# Tuning a nanobody against a DUF4286 family protein

The target is a DUF4286 family protein from Bacteroidales.

Target sequence: MSNFVTVMIIYNTTFHVSDEVERMFLDYIRLQYVPMATADGIMNNPILTRVMGSAHDGGMSYALQMQAESVKELQKWCLGTGKTLSARISTHFGNSVVGFTTMMDVIDIK

Starting nanobody, numbered sequentially along the chain: QVQLQESGGGLVQAGGSLRLSCAASGRTFSIFNMGWYRQAPGKERELVATITSSGLAEYADSVRGRFTIARDNAKNTVYLQMNSLNPEDTAVYYCNALEVRPRSMTFYDYWGQGTQVTVSS

Predicted starting complex, target first:
């Protein structure tokens, strides 16, 4: 029988950002991306990090992590806000920002 | 590319049961969160049930206790067991797959063409 307990989800996007657009990208994440991503309350607790040792090809990697409280809400977000945000990054930055997303369900280790 | 094919829909009397199947082809099935959605005439498509790639299931409140989602990664198939059906469950049921590790910033979801479930009183 499947587990019905609420599952915490980590949604991580790692961006590789060319040096030429770095300031614009970081401003965009803080001022546009994160406010839109969290506006409906589905995604919460945003954390933006710079990836240590990621300098290469004239760029640097950054990871943005957010949390959702259920798979059901994650799916809703992905089919709506998530698609819009992905399209906007591509429109604003083209190939100067590339990356990938990983969705992870949290395992209790206590 | 991933292709999804639903089956198992049909006409059933209220109180009856159906089992929907969704067979996936293409990329490795184990890297997807699977779900069932439904759309009744005049209504928006709504989430019915989801199951993560690790096997954790969640349900819409309207179907909790009556519907069970399960996955068989060896057969690349997800199932929806629907019990105690009522006329309000009448809808086209769609299978959905959401890739949990997209290789780009653009993640992809995939949809089947749908299977009709009709519950008569």
């Amino acid at each position: 029988m499947s587990n019905f307990v609420t599952v915490m989800i980590i949604y991580n996007t790692t961006f590789h950002v060319s040096d030429e657009v770095e300031r614009m990208f970081l401003d965009y994440i803080r001022l546009q991306y994160v406010p839109m991503a969290t506006a409906d309350g589905i995604m919460n607790n945003p954390i933006l990090t710079r990836v240590m040792g990621s300098a290469h090809d004239g760029g640097m990697s950054y990871a943005l992590q957010m949390q959702a409280e259920s798979v059901k809400e994650l799916q809703k977000w992905c089919l709506g806000t998530g698609k819009t945000l992905s399209a906007r990054i591509s429109t604003h930055f083209g190939n100067s920002v590339v990356g990938f997303t990983t969705m992870m369900d949290v395992i209790d280790i206590k | 590319q991933v292709q999804l094919q639903e089956s198992g829909g049909g006409l059933v009397q209220a109180g009856g049961s159906l089992r929907l199947s969704c067979a996936a082809s293409g990329r490795t099935f184990s890297i997807f969160n699977m779900g069932w959605y439904r759309q009744a005439p005049g209504k928006e498509r709504e989430l019915v049930a989801t199951i993560t790639s690790s096997g954790l299931a969640e349900y819409a409140d309207s179907v909790r206790g009556r519907f069970t989602i399960a996955r068989d990664n060896a057969k690349n198939t997800v199932y929806l067991q629907m019990n105690s059906l009522n006329p309000e469950d009448t809808a086209v049921y769609y299978c959905n797959a959401l890739e949990v590790r997209p290789r780009s910033m653009t993640f992809y979801d995939y949809w089947g063409q749908g299977t009709q479930v009709t519950v008569s009183s």

The structures and binding effects described here, however plausible, are computed predictions rather than measurements.

## 1. Glu58Ala, Pro102Gly and Met105Gly

Following Glu58Ala, Pro102Gly and Met105Gly, the nanobody is predicted to bind more weakly. In the starting design, Glu58 in CDR2 hydrogen-bonds to the backbone of target Val71 and Lys72. In CDR3, Pro102 rests on target Thr101, and Met105 nestles among target Thr13, Phe15, Ile89 and Gly99. The variant has no reliable pose, and any of these lost side chains could be responsible.

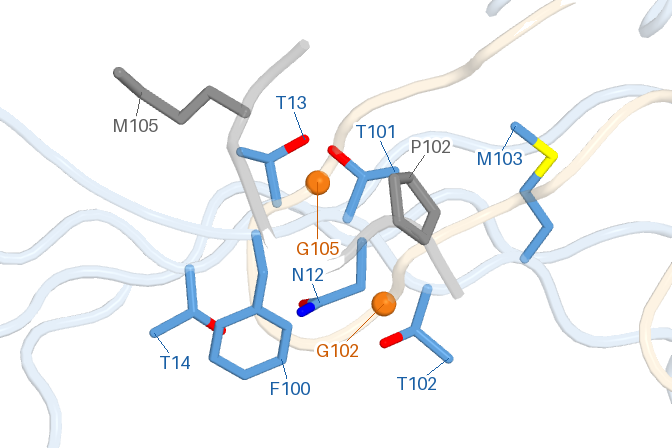
Met105Gly and Pro102Gly overlaid on the earlier pose near target Thr13 and Thr101, with old side chains gray, new ones orange and target residues blue. The close-ups each come from a single predicted structure, whose polar contacts are dashed; some don't hold up in repeat predictions, and the text doesn't count them.

## 2. Ala57Thr and Glu58Ala

The Ala57Thr, Glu58Ala variant is built from the parent sequence, meaning the best design so far, and is the weaker predicted binder. Binder Ala57 only grazes target Phe4, so losing Glu58's hydrogen bonds is the likelier cause. The mutations come together, however, and the new pose is uncertain.

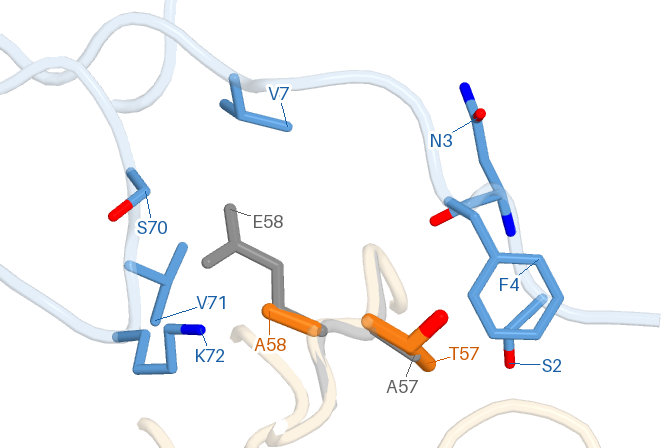
Glu58Ala and Ala57Thr overlaid on the parent pose near target Phe4, Ser70, Val71 and Lys72.

## 3. Leu56Ile and Val100Phe

Leu56Ile with Val100Phe impairs predicted binding. In the parent, Leu56 lies against target Val7 and Asp105, while Val100 pairs its backbone with target Met103. Altered branching or a bulky ring might disturb these fits, but no dependable structure emerges to check.

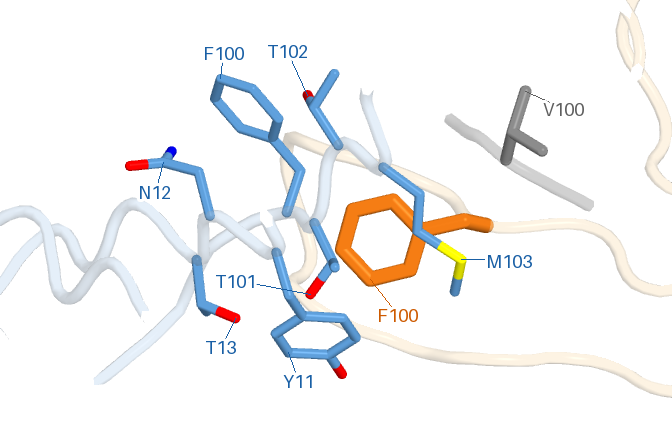
Val100Phe overlaid on the parent pose near target Thr101 and Met103.

## 4. Glu99Tyr and Met105Ile

In the Glu99Tyr, Met105Ile variant, predicted recognition of the target is poorer. Binder Glu99 hardly engages the target, whereas Met105 occupies the largely nonpolar patch around target Phe15 and Ile89. Shorter, branched isoleucine may fit there less well than flexible methionine, though the pose is unresolved and the tyrosine could also contribute.

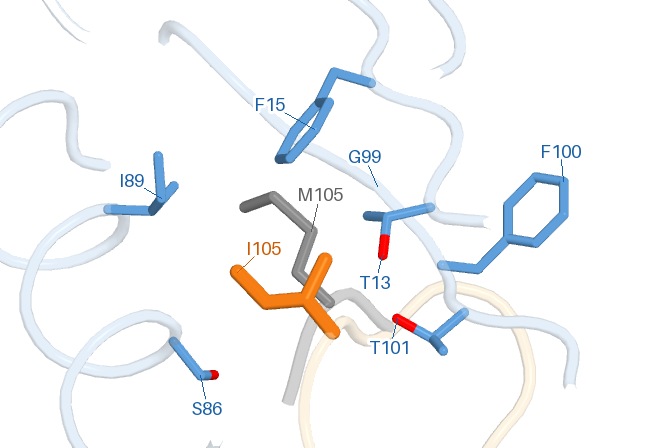
Met105Ile with target Thr13, Phe15, Ser86 and Ile89.

## 5. Asn33Lys and Ile51Val

With Asn33Lys and Ile51Val, computed binding comes out weaker than for the parent sequence. Asn33 in CDR1 brushes target Val71 and Gln75, and binder Ile51 makes no lasting contact. The variant cannot be placed reliably, and these sparse contacts do not explain the loss.

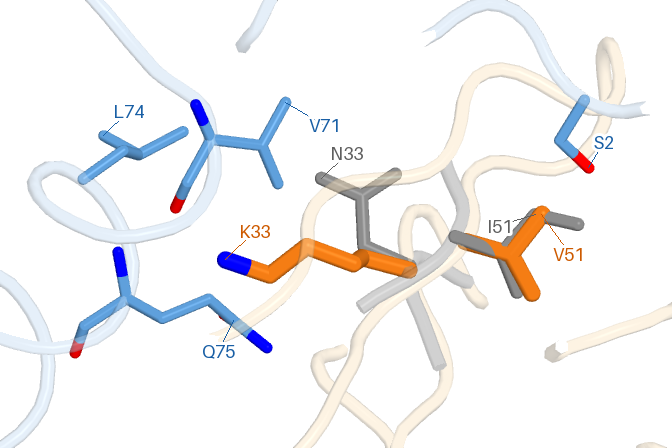
Asn33Lys and Ile51Val overlaid on the parent pose near target Val71 and Gln75.

## 6. Leu98Arg

In the modelled complex, the Leu98Arg variant binds less favorably than the parent sequence. Leu98 in CDR3 sits against target Gln75, Cys78 and Met103, where a helix meets a strand. No clear pose is found with arginine, whose charge is probably costly to bury on this mostly nonpolar surface.

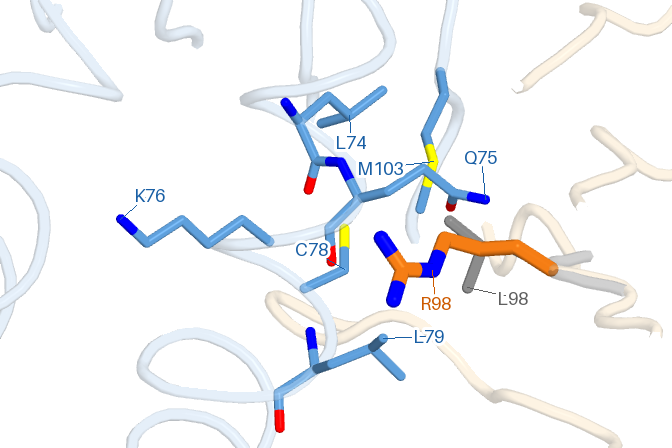
Leu98Arg overlaid on the parent pose near target Gln75, Cys78 and Met103.

## 7. Pro102Glu and Ser104Arg

Following Pro102Glu and Ser104Arg, the nanobody is predicted to bind about as strongly as before. Glu102, which unlike proline has a backbone NH, forms a backbone hydrogen bond with target Thr101, while Arg104 only skims target Gly99. Binder Arg103 gains contact with target Phe100, but binder Thr106 loses its hydrogen bond to target Ser86. The changes seem to cancel, and the starting design remains the parent.

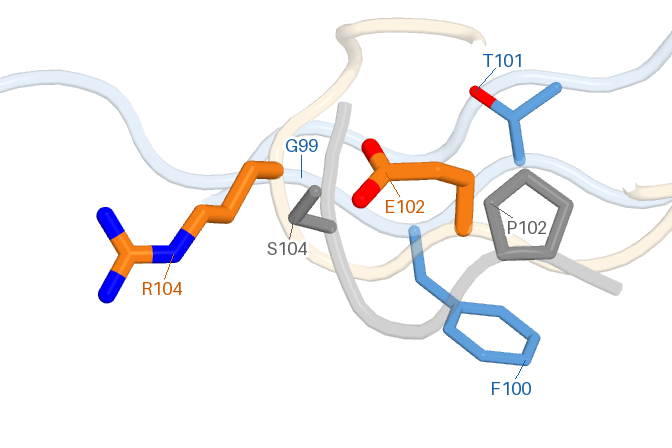
Pro102Glu and Ser104Arg with target Gly99, Phe100 and Thr101.

## 8. Leu98Phe and Arg103Gly

Built from the parent sequence, the Leu98Phe, Arg103Gly variant is the stronger predicted binder. Phe98 keeps leucine's contacts with target Cys78 and Met103 and trades Gln75 for Leu79, suggesting that a broad ring covers this hydrophobic surface better.

Binder position 103 stays peripheral, but neighboring Ser104 gains a backbone hydrogen bond with target Thr101, perhaps because glycine lets the loop adjust. Binder Thr106 loses its bond to target Ser86. Either mutation could drive the gain, and both are carried forward.

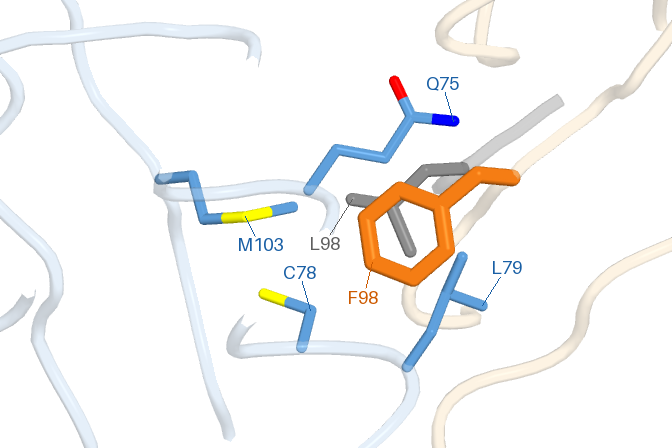
Leu98Phe with target Gln75, Cys78, Leu79 and Met103.

## 9. Glu58Gly and Phe98Tyr

Glu58Gly with Phe98Tyr severely impairs predicted binding. Glycine removes the carboxylate that bonds to target Ser70 and the backbone of Val71 and Lys72. Tyrosine brings a polar hydroxyl toward target Cys78, Leu79 and Met103. Both could hurt, and no trustworthy pose results.

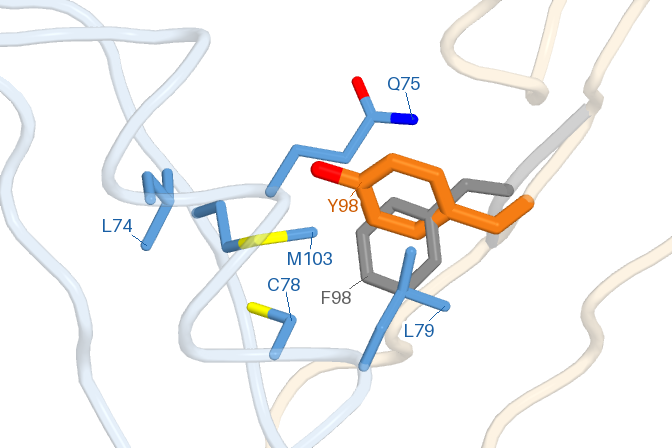
Phe98Tyr overlaid on the parent pose near target Cys78, Leu79 and Met103.

## 10. Glu58Leu, Val100Arg and Met105Gly

In the Glu58Leu, Val100Arg, Met105Gly variant, predicted recognition is far poorer. Binder Glu58 sits at the start of a target helix, where exposed backbone NH groups suit a carboxylate, and leucine's side chain cannot accept those bonds. The binder also loses Met105's hydrophobic contacts and gains a charge near target Met103. The pose is unresolved, and the blame cannot be divided.

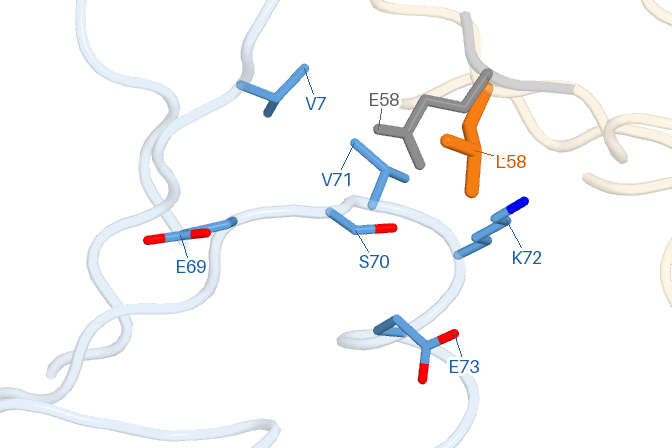
Glu58Leu overlaid on the parent pose near target Ser70, Val71 and Lys72.

## 11. Val100Ile and Gly103Met

With Val100Ile and Gly103Met, computed binding comes out weaker than for the parent sequence. Both original residues make only glancing contact with the target strand running from Gly99 to Met103. The larger side chains yield no settled pose, and the contacts offer no clear reason.

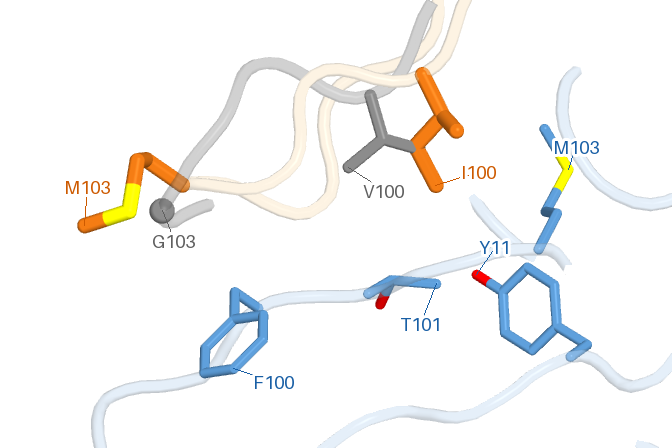
Val100Ile and Gly103Met with target Tyr11, Phe100, Thr101 and Met103.

## 12. Thr50Val

In the modelled complex, the Thr50Val variant binds far more favorably than the parent sequence. Thr50 in CDR2 only brushes target Val71, Lys72 and Gln75, whereas Val50 settles against Val71. Swapping a hydroxyl for a methyl preserves shape and probably gives that nonpolar target residue a better partner. The hydrogen bond to target Gln75 also passes from binder Asn96 to Asn33. This lone mutation earns the credit and joins the parent sequence.

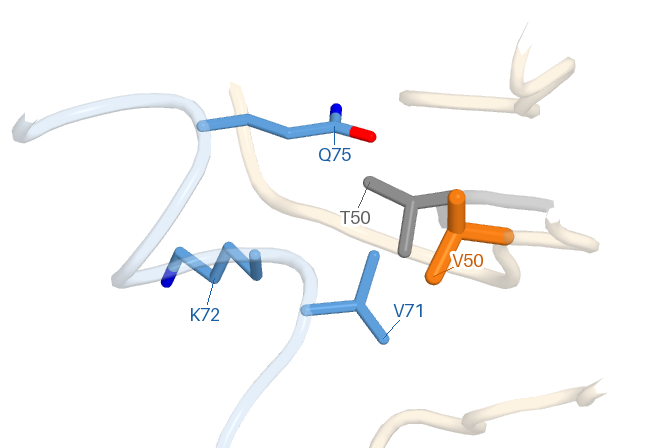
Thr50Val with target Val71, Lys72 and Gln75.

## 13. Ser54Ala, Gly103Asp and Tyr108Val

Following Ser54Ala, Gly103Asp and Tyr108Val, the nanobody is expected to bind more weakly. Alanine lacks the hydroxyl through which Ser54 bonds to target Asp105. Binder Asp103 makes no lasting contact, and position 108 still only grazes target Leu79. The missing hydrogen bond is the most visible explanation, though it is not tested alone.

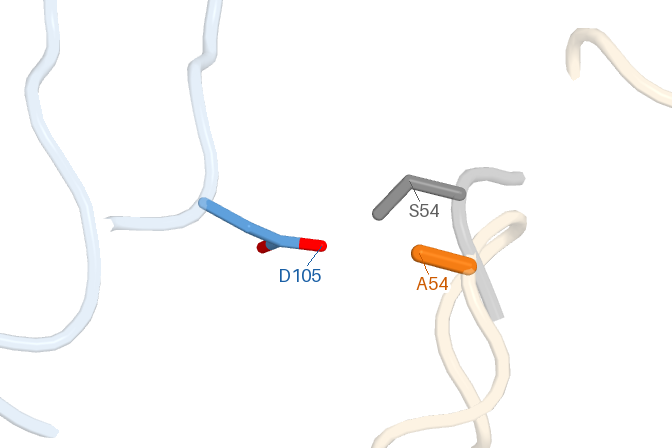
Ser54Ala with target Asp105.

## 14. Val50Thr, Ser53Arg and Gly103Arg

Built from the parent sequence, the Val50Thr, Ser53Arg, Gly103Arg variant is by far the weaker predicted binder. It reverses the favorable change beside target Val71, which may account for much of the drop. The arginines replace residues with little or no target contact, and without a credible pose their role is unknown.

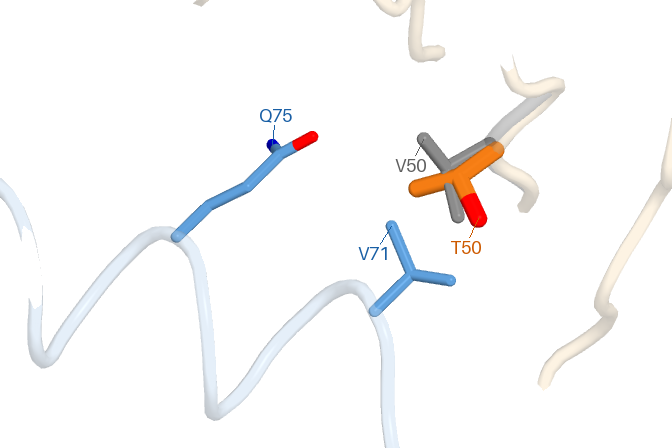
Val50Thr overlaid on the parent pose near target Val71 and Gln75.

## 15. Val50Thr, Phe98Leu and Pro102Gly

Combining Val50Thr, Phe98Leu and Pro102Gly greatly impairs predicted binding. Thr50 still meets target Val71, but with a more polar side chain, and Leu98 loses the ring's contacts with target Cys78 and Leu79. Gly102 gains a backbone hydrogen bond with target Thr101, which apparently cannot make up for the poorer hydrophobic fit.

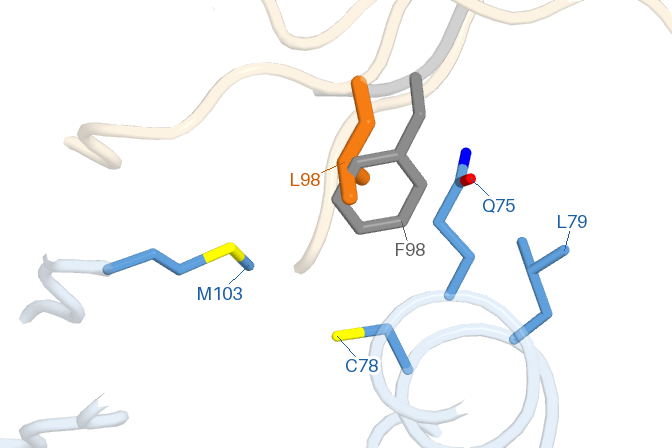
Phe98Leu with target Gln75, Cys78, Leu79 and Met103.

## 16. Ser30Asn, Pro102Gly and Ser104Gly

In the Ser30Asn, Pro102Gly, Ser104Gly variant, predicted recognition is better. Binder positions 30 and 102 have no persistent target contact before or after, and Gly104 keeps the backbone bond with target Thr101.

The differences lie elsewhere. Binder Thr52 gains a hydrogen bond to target Asp105, and Asn96 replaces Asn33 as the partner of target Gln75. Binder Met105 shifts from target Phe100 to Ile89, while binder Phe107 leaves target Cys78. A glycine-rich CDR3 may settle more comfortably, but no single mutation can be credited. All three are carried forward.

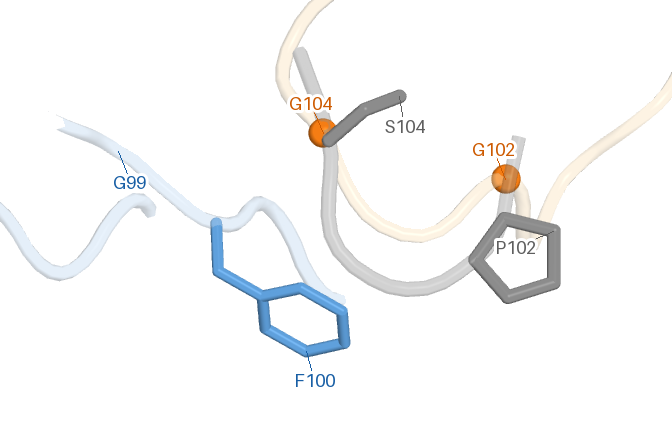
Ser104Gly and Pro102Gly with target Gly99 and Phe100.

## 17. Asp109Leu

With Asp109Leu, computed binding comes out far weaker than for the parent sequence. Both side chains touch target Leu79. Binder Phe107 gains contact with target Tyr11 and Cys78, and target Gln75 switches from binder Asn96 to Asn33, none of which readily explains the drop. Charge may matter: Asp109 forms a salt bridge with target Lys83 in the starting design, although that bridge is not seen in the current parent.

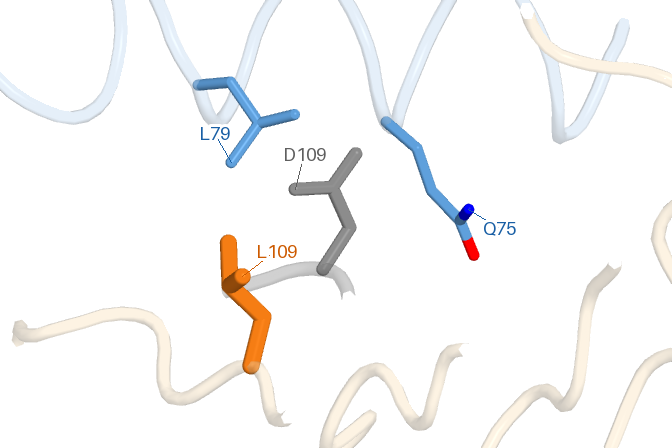
Asp109Leu with target Gln75 and Leu79.

## 18. Val50Thr, Ser53Arg and Asp109Glu

In the modelled complex, the Val50Thr, Ser53Arg, Asp109Glu variant binds much less favorably than the parent sequence. Glutamate keeps the negative charge near target Leu79 on a longer side chain, arginine replaces a serine with no steady contact, and threonine returns a hydroxyl beside target Val71. The pose is uncertain, and since losing Val50 could suffice, this says little about glutamate.

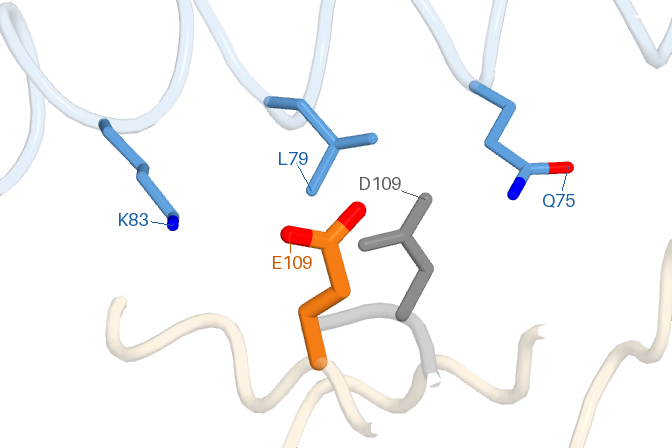
Asp109Glu with target Gln75, Leu79 and Lys83.

## 19. Gly104Tyr

Following Gly104Tyr, the nanobody is predicted to bind far more weakly. Gly104 pairs its backbone with target Thr101, but Tyr104's backbone bonds to target Gly99 and Ser86, leaving Thr101 to binder Gly102. Target Gln75 again trades binder Asn96 for Asn33. The bulky ring seems to push the loop into a less favorable alignment along the target strand.

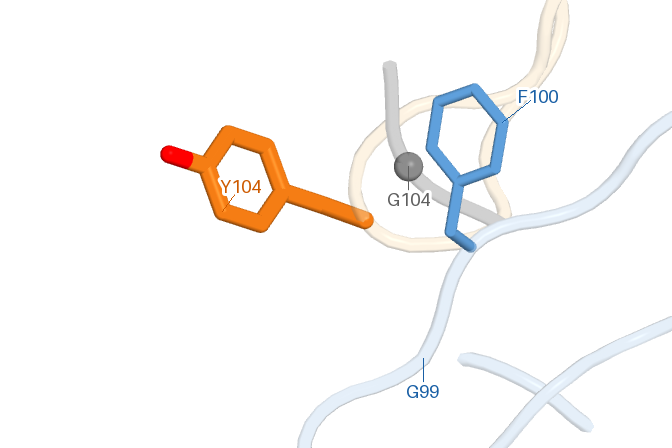
Gly104Tyr with target Gly99 and Phe100.

## What this target wants from a binder

The best design is variant 16, which carries Ser30Asn, Thr50Val, Leu98Phe, Pro102Gly, Arg103Gly and Ser104Gly. It has a confidently modelled interface and is predicted to bind far better than the starting nanobody.

Final sequence: QVQLQESGGGLVQAGGSLRLSCAASGRTFNIFNMGWYRQAPGKERELVAVITSSGLAEYADSVRGRFTIARDNAKNTVYLQMNSLNPEDTAVYYCNAFEVRGGGMTFYDYWGQGTQVTVSS

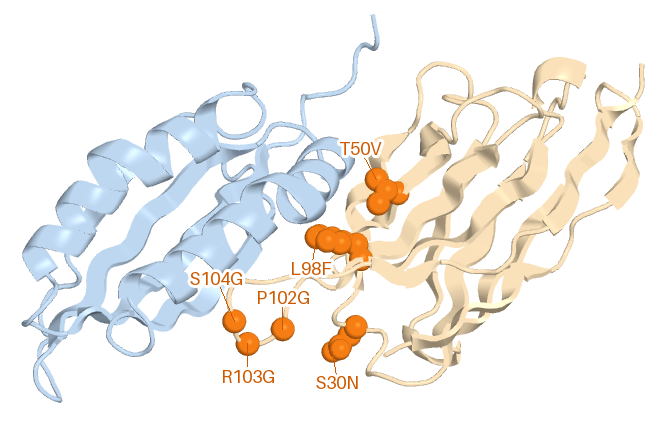
The final complex, with the target pale blue, the binder pale orange and side chains that differ from the start as orange spheres.

The predictions favor nonpolar binder side chains at three sites: Val50 against target Val71, Phe98 across target Cys78, Leu79 and Met103, and Met105 beside target Phe15 and Ile89. The evidence is cleanest for valine, since the other two are judged from combined mutations.

Around these, they favor keeping the binder's polar residues: Glu58 at the start of the target helix, Thr52 and Ser54 bonding to target Asp105, Asn96 bonding to target Gln75, and aspartate at 109. Small residues at binder positions 102 to 104 appear to suit backbone pairing with target Thr101.

The changes they most clearly disfavor in the binder are threonine at 50, arginine at 98, tyrosine at 104 and leucine at 109. Every variant that replaces Glu58 or Met105 also fares worse, so both are best retained.